Q: Acyl carrier protein from Alphaproteobacteria is small and acidic, and its carboxylates are costly to take out of water. How can a nanobody settle onto a surface that mixes them with nonpolar patches?

The target is: MTGRTTVIDIANGVREVIEYHLGAAKAGMTEDARLTDLGADSIDLYELVMSLEEKFNINIDDRDAQRLTTVGDTIEFIKSRLS

The starting nanobody is: QVQLQESGGGLVQAGGSLRLSCAASGNIDLIKNVGWYRQAPGKERELVASIKPSGITNYADSVKGRFTISRDNAKNTVYLQMNSLKPEDTAVYYCAARLSLLLVRLAGVVDNLVYWGQGTQVTVSS

Backbone model:
């Protein structure tokens, strides 16, 4: 399937990246869950951004990265950059 | 490269306990977290618990209060203490080590970012 940019694919892809970097179970990743409450430290957040850039082939500058507070914020940001 | 050696699986009666071990060797300074996953027949592999080198842990809701993940940094070994086992805990349990993308790139190593153990069977009889 060439359309890896569907809404469901984006949300699943973001949760996979978060699980990778934070070790948090996907079932606990509600949209309002804060990345820091899932165990993110500053290095995790930096690496999370790098992984999202690679996975979705996008650029995330420091200003945008500061807006990625929750799982939902992250999903919505990726959606906005791929639309 | 990272090598993982799992041990501690087996057959146990419901209500019993087992402790799984995952010993890591190789480029272990690159590891950003270690997790235990499980896969029951006909089901997808699911994360059970994870631990960072700092000691921060996460658990699936289905095992909270019964399972405890811990790390012995001197032995480079991660443990999963499984108490109050139920038949629905029956699965192959895998440990996985996930490497830091930043540290792998800074070290100049061409490496996989995730390594899996071979799995250990846990069977809980009623």
């Amino acid at each position: 399937m060439t359309g890896r940019t569907t809404v469901i694919d984006i949300a699943n892809g973001v949760r996979e990246v978060i699980e990778y970097h934070l070790g948090a179970a996907k079932a606990g990743m509600t949209e309002d869950a804060r990345l820091t409450d899932l165990g993110a430290d500053s290095i995790d957040l930096y690496e999370l951004v790098m992984s999202l850039e690679e996975k979705f082939n996008i650029n995330i500058d420091d200003r945008d990265a500061q807006r990625l507070t929750t799982v939902g914020d992250t999903i919505e940001f990726i959606k906005s950059r791929l639309s | 490269q990272v090598q993982l050696q799992e041990s501690g699986g087996g057959l146990v009666q419901a209500g019993g306990s087992l402790r799984l071990s995952c010993a890591a060797s190789g480029n272990i300074d690159l590891i950003k977290n270690v997790g235990w996953y499980r896969q029951a027949p006909g089901k997808e592999r699911e994360l059970v618990a994870s631990i960072k080198p700092s000691g921060i842990t996460n658990y699936a809701d289905s095992v909270k209060g019964r399972f405890t993940i811990s790390r012995d940094n001197a032995k480079n070994t991660v443990y999963l203490q499984m108490n109050s086992l139920k038949p629905e805990d029956t699965a192959v349990y895998y440990c996985a080590a996930r490497l830091s993308l930043l540290l792998v790139r800074l070290a100049g190593v061409v490496d996989n970012l995730v390594y899996w153990g071979q799995g250990t069977q846990v069977t809980v009889s009623s």

A: Generally, by burying nonpolar surface while giving buried polar groups new partners. All structures and outcomes here are computed, and none is measured. Each step makes replacements in the reference, the best binder so far. Numbering runs sequentially along each chain, without an antibody scheme.

Q: What do Leu99Phe and Arg105Ile do in CDR3?

A: The starting binder cannot be placed reliably, so the old contacts are unknown. The pair is expected to hurt. The variant's placement is also uncertain, leaving no structural explanation.

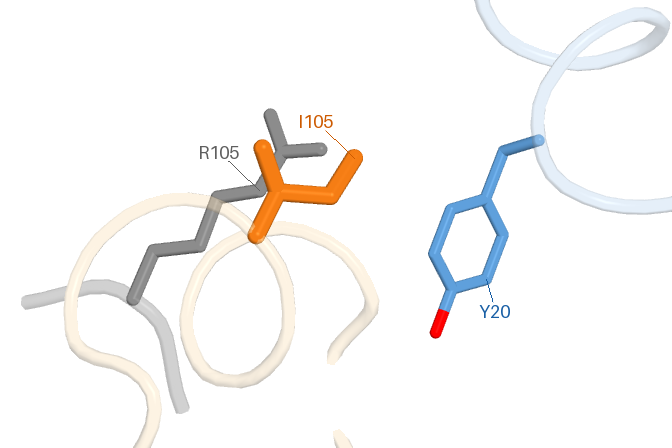
Arg105Ile near target Tyr20, with the old binder overlaid on the new pose (old side chain gray, new orange, target residues blue). Dashes in these pictures mark polar contacts in a single prediction; the text counts only contacts that most of the models share.

Q: And Lys32Asn in CDR1, with Ser50Phe and Lys52Thr in CDR2?

A: Their original partners are unknown too. The variant is inferior by the score and has no dependable pose. Losing two positive charges may be unhelpful against an acidic target.

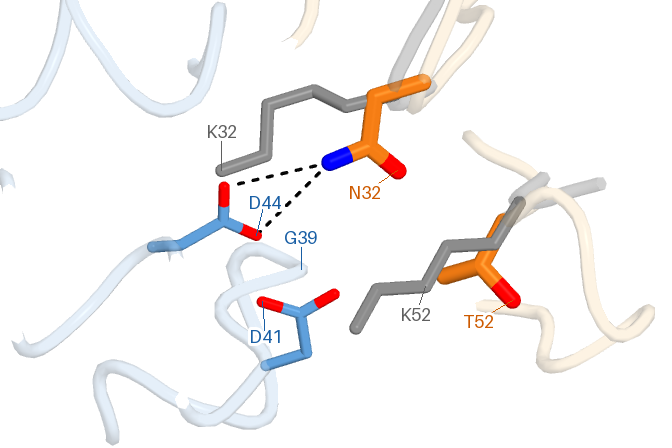
Lys32Asn and Lys52Thr near target Gly39, Asp41 and Asp44, with the old binder overlaid.

Q: Suppose Lys52Thr comes with Arg98Tyr and Leu102Phe in CDR3?

A: Again there are no starting contacts to consult. This is expected to be a weaker binder. The added aromatic rings bring no settled pose, and the cause is unclear.

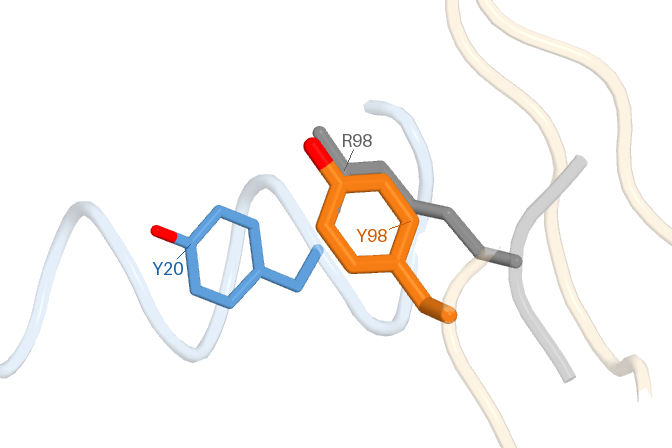
Arg98Tyr near target Tyr20.

Q: What about Lys52Ser alone?

A: The lysine has no assignable partner, and replacing it is predicted to destabilize the complex. The pose stays uncertain, but this isolated change suggests that its charge or reach is useful.

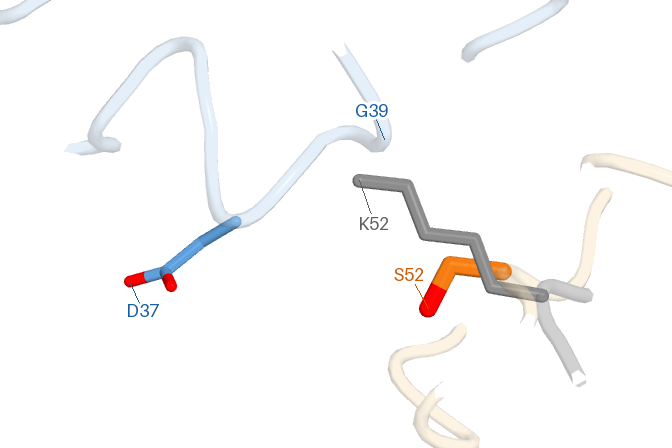
Lys52Ser near target Asp37 and Gly39, with the old binder overlaid.

Q: How does Asn33Ala in CDR1 fare with Leu101Glu and Leu113Glu in CDR3?

A: What these positions touch is unresolved. The step is expected to hurt. No trustworthy pose emerges, though the new carboxylates could be repelled by the target's own.

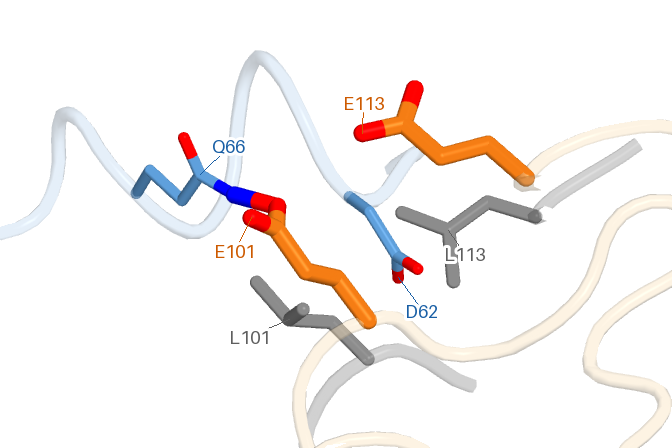
Leu101Glu and Leu113Glu near target Asp62 and Gln66, with the old binder overlaid.

Q: And Leu102Gly with Leu113Lys?

A: Neither leucine has known contacts. By the score the variant is inferior, and its pose is too doubtful to say why. The starting design remains the reference.

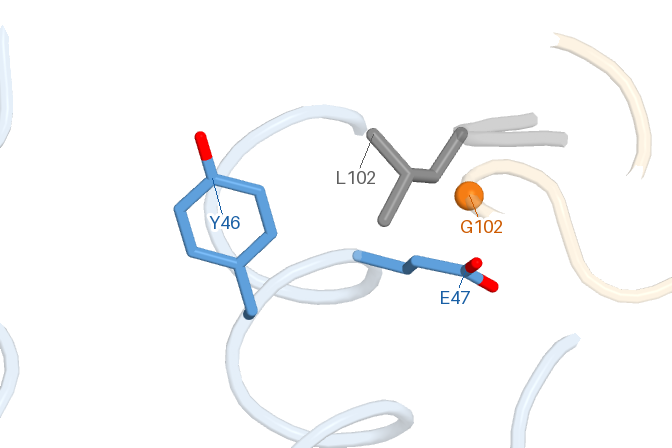
Leu102Gly near target Tyr46 and Glu47.

Q: What does Asn33Leu do?

A: The asparagine's contacts are unknown. This replacement is predicted to stabilize the complex, and it enters the reference. The binder now has a credible pose, with Leu33 against target Leu22 and Gly23, where a helix gives way to a loop. A nonpolar side chain probably suits that patch because it sheds water more cheaply than an amide.

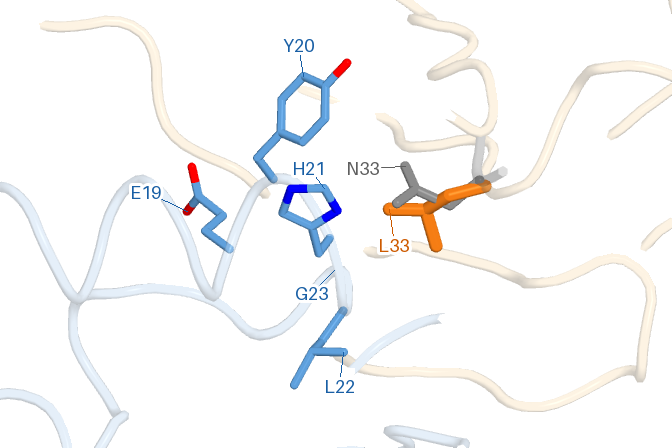
Asn33Leu near target Glu19, Tyr20, His21, Leu22 and Gly23.

Q: What follows from Ser100Gly, Leu102Pro and Leu113Val in CDR3?

A: Ser100 and the backbone of Leu102 hydrogen-bond to target Glu47, and Leu102 lies against target Tyr46 and Glu47. The Leu113 backbone bonds to target Tyr20.

The result is expected to be a weaker binder. Those bonds disappear, and binder Lys32 loses target His21, although binder Arg98 gains a salt bridge to target Glu47 and bonds to the target backbone. Glycine lacks a hydroxyl and proline a backbone NH, which may explain the loss, but no single replacement can be blamed.

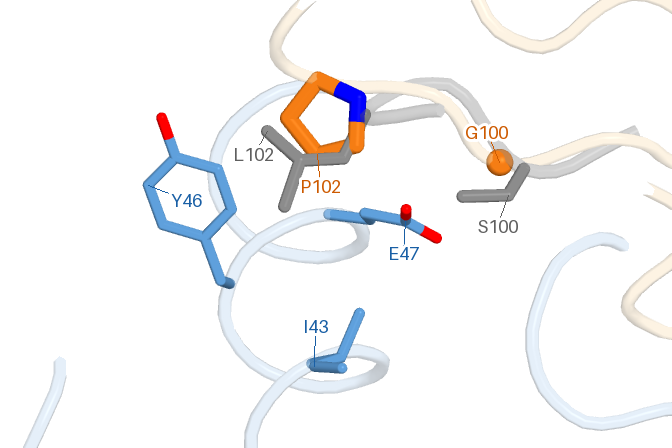
Leu102Pro and Ser100Gly near target Ile43, Tyr46 and Glu47.

Q: How about Leu102Met, Leu103Lys and Arg105Lys?

A: Leu102 rests on target Tyr46 and Glu47, Leu103 grazes that glutamate, and Arg105 leans on target Met50. The score is essentially unchanged, so the reference stays. Methionine preserves the contacts at 102, while neither lysine finds a lasting partner. The contacts lost at 103 and 105 therefore seem to matter little.

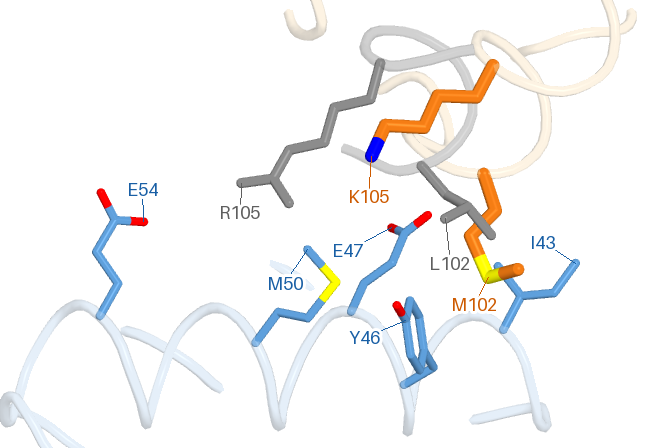
Leu102Met and Arg105Lys near target Tyr46, Glu47, Met50 and Glu54.

Q: Ser50Thr adds a methyl group. What happens?

A: Ser50 sits against target Gly23 and hydrogen-bonds to its backbone. Threonine is predicted to destabilize the complex. It keeps both contacts, but binder Leu47 loses its packing against target Gly23, as does binder Lys32 against target His21. The methyl may nudge a closely fitting surface apart.

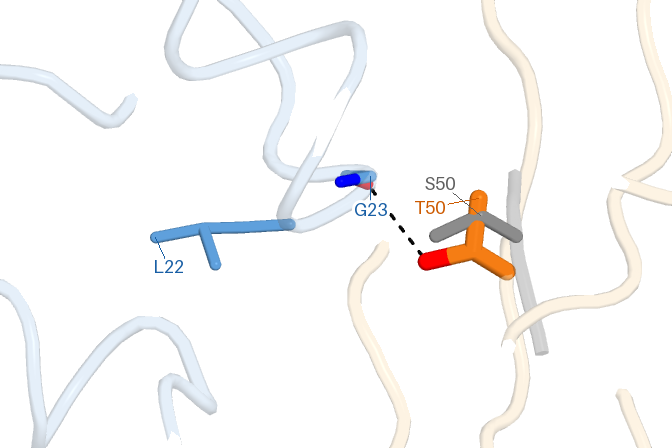
Ser50Thr near target Leu22 and Gly23.

Q: And Arg98Lys with Leu101Val?

A: Arg98 lies against target Tyr20. Leu101 touches target Glu47 and Met50, and its backbone bonds to that glutamate.

This is expected to be a much stronger binder, and it becomes the reference. Lys98 retains the tyrosine contact, while Val101 keeps just the backbone bond. Binder Leu113 and Val114 now pack against target Tyr20, and binder Tyr37, in the framework, bonds to target Glu19. Smaller side chains may let the surfaces close together, though their separate contributions are unknown.

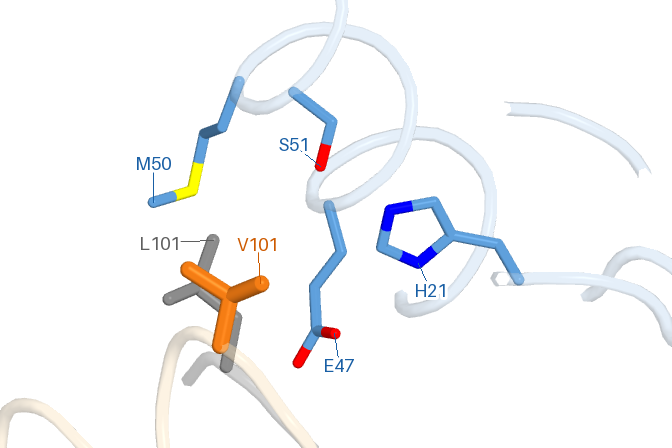
Leu101Val near target His21, Glu47, Met50 and Ser51.

Q: What of Ser50Glu with Val101Phe?

A: Ser50 bonds to the backbone of target Gly23, and the Val101 backbone to target Glu47. The pair is expected to hurt badly, and the binder can no longer be placed with confidence. Crowding is plausible, since earlier comparisons also favor designs with the smaller residue at these positions. The negative charge may add to the cost.

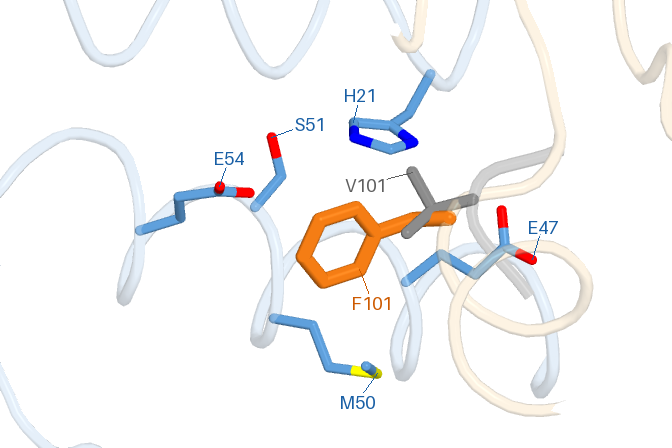
Val101Phe near target His21, Glu47, Met50 and Ser51.

Q: What does Val110Asn do in CDR3?

A: Val110 has no persistent contact with the target. The score stays about level, and the reference is retained. Asparagine finds no partner either, which probably explains the indifference.

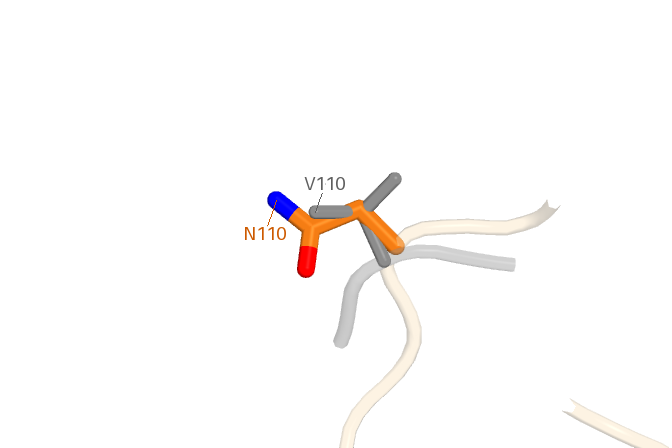
Val110Asn, with no target residue close enough to draw.

Q: And Val110Asn together with Asp111Pro beside it and Pro53Thr in CDR2?

A: None of the old residues steadily touches the target. The combination is superior by the score, and all three pass into the reference. The new residues make no steady contacts either, so contacts do not explain it. Since Val110Asn alone is neutral, the other replacements probably matter, perhaps through loop shape or the removal of a negative charge.

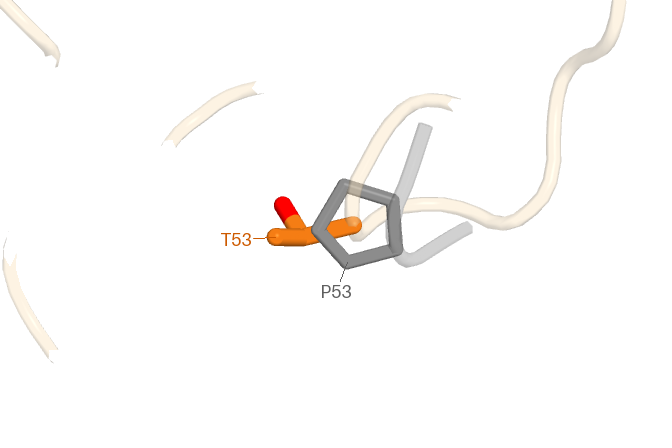
Pro53Thr, with no target residue close enough to draw.

Q: How do Lys98Ile, Leu103Trp and Leu113Phe fare?

A: Lys98 and Leu113 both touch target Tyr20, with Leu113 adding a backbone bond, and Leu103 brushes target Glu47. The step is predicted to destabilize the complex greatly.

Ile98 stays on the tyrosine, but Phe113 trades it for target His21, and Trp103 has no stable partner. Binder Tyr37 gains packing against target Tyr20, while binder Asn58 loses target Gly23, Ala24 and Leu38. The added bulk may shift the whole binder, though any of the three could be responsible.

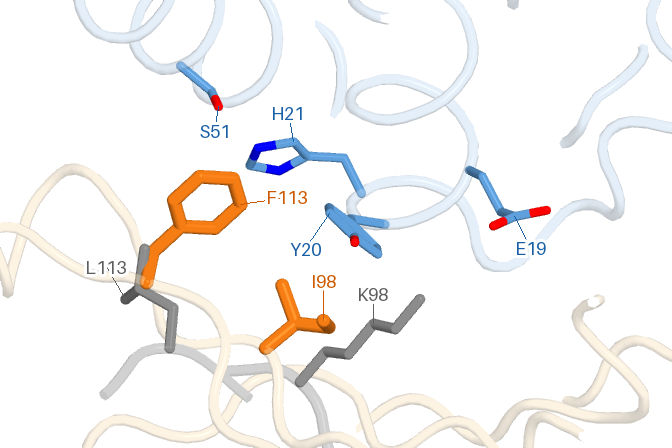
Leu113Phe and Lys98Ile near target Glu19, Tyr20, His21 and Ser51.

Q: What about Asn58Ile in CDR2 with Leu102Pro?

A: Asn58 bonds to the target backbone at Leu22 and Leu38 and rests on target Gly23 and Ala24. Leu102 covers target Tyr46 and Glu47, bonding to the latter through its backbone.

A far weaker binder is expected, with no reliable pose. Isoleucine has no amide and proline no NH to donate, so two separate anchors may fail together.

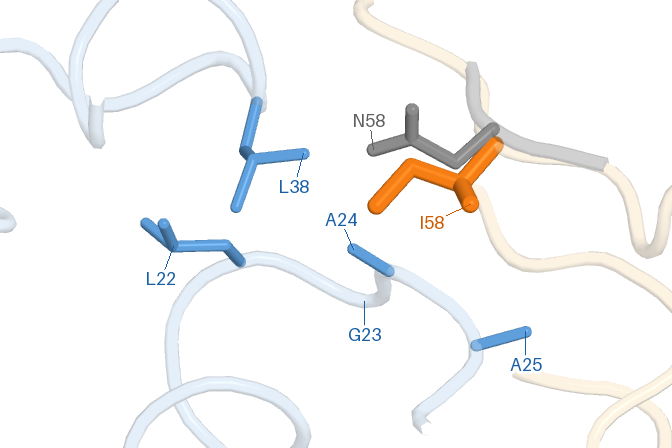
Asn58Ile near target Leu22, Gly23, Ala24 and Leu38, with the variant overlaid on the earlier pose.

Q: And Val101Asn with Leu102Ile?

A: In the present reference, Val101 touches target His21 and Met50, Leu102 touches target Tyr46 and Glu47, and both backbones bond to that glutamate. The variant is inferior by the score.

Asn101 bonds to target Ser51 and the backbone of target Glu47. Ile102 keeps leucine's contacts and adds target Met50, and binder Arg105 forms a salt bridge with target Glu54. These gains may not repay the loss of valine's contacts and the cost of burying an amide.

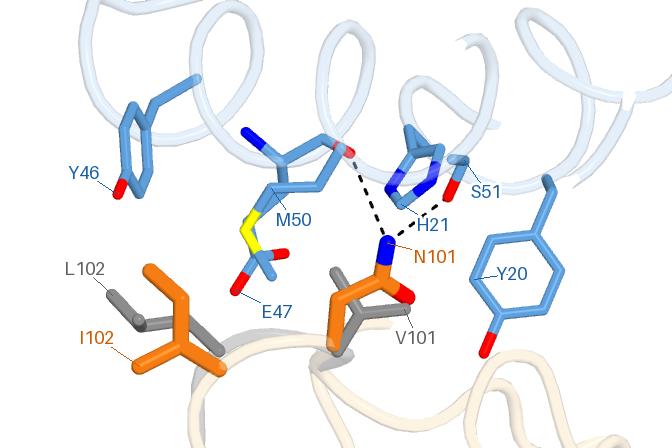
Val101Asn and Leu102Ile near target His21, Tyr46, Glu47, Met50 and Ser51.

Q: What happens with Ser100Gly and Leu102Val?

A: Ser100 hydrogen-bonds to target Glu47, while Leu102 engages that glutamate and target Tyr46. This is expected to hurt severely. Val102 maintains the leucine's contacts, but Gly100 hardly reaches the glutamate, and binder Tyr37 loses its bond to target Glu19. The missing hydroxyl and a looser loop are plausible causes, although Ser100Gly never appears alone.

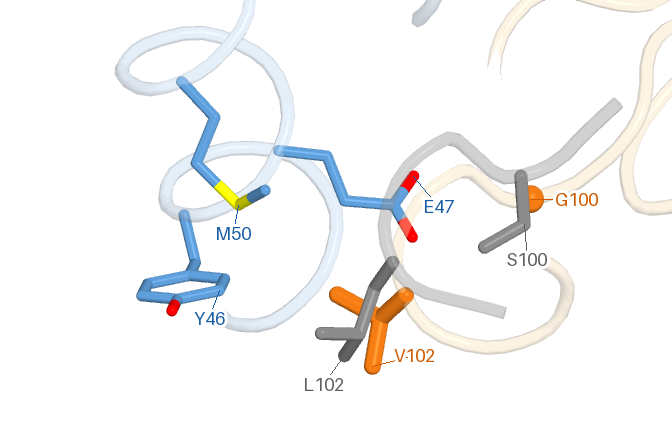
Leu102Val and Ser100Gly near target Tyr46, Glu47 and Met50.

Q: And Arg105Ser with Leu113Tyr?

A: Arg105 meets target Met50, and Leu113 holds target Tyr20 through packing and a backbone bond. The pair is predicted to destabilize the complex. Tyr113 preserves both interactions, but Ser105 loses contact, and the backbone bond from binder Val101 to target Glu47 disappears. A shift in CDR3 could account for this.

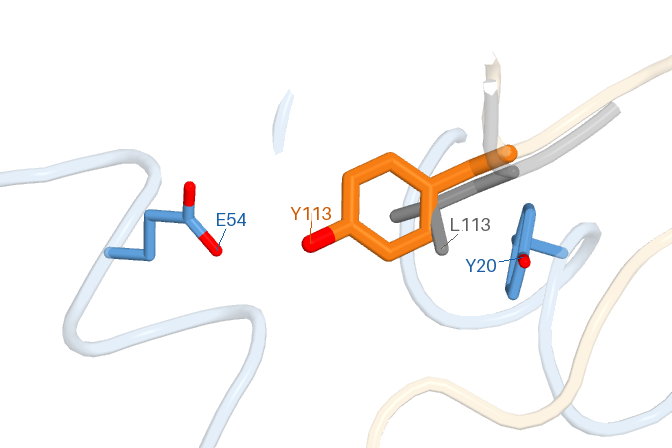
Leu113Tyr near target Tyr20 and Glu54.

Q: Where does that leave the design?

A: The best overall carries Asn33Leu, Pro53Thr, Arg98Lys, Leu101Val, Val110Asn and Asp111Pro. It is far superior to the start by the score, and its interface is confidently predicted.

Its sequence is: QVQLQESGGGLVQAGGSLRLSCAASGNIDLIKLVGWYRQAPGKERELVASIKTSGITNYADSVKGRFTISRDNAKNTVYLQMNSLKPEDTAVYYCAAKLSVLLVRLAGVNPNLVYWGQGTQVTVSS

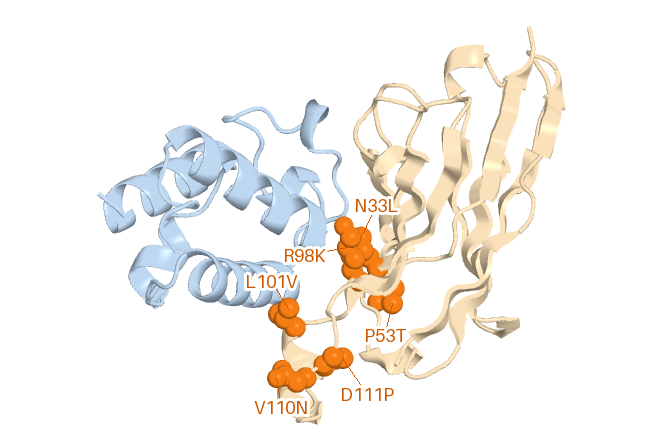
The final complex, with the target pale blue, the binder pale orange and side chains that differ from the start as orange spheres.

Q: What does this target want from a binder?

A: The predictions favor positive charges and hydrogen-bond donors facing its acidic helix. Binder Lys32 forms salt bridges with target Asp44 and Glu47, and binder Lys52 with that same aspartate. Binder Ser100 and the backbone at 101 and 102 converge on target Glu47. Nonpolar side chains suit those two positions: compact valine at 101, and leucine or apparently methionine at 102.

Around target Tyr20, they favor packing from binder Lys98, Leu113 and Val114, with backbone bonds from 99 and 113 and a bond from binder Tyr37 to target Glu19. Near target Gly23, they favor a small serine at binder position 50 and an amide at 58 to meet exposed backbone, supported by framework Leu47. Leucine is preferred to asparagine at 33, although it is not among the final design's steady contacts.

The predictions disfavor extra bulk at 50 and removing Lys52. With less certainty, because those replacements come in groups, they also disfavor added carboxylates, glycine at 100, glycine or proline at 102, large or polar residues at 101, and aromatic rings at 113.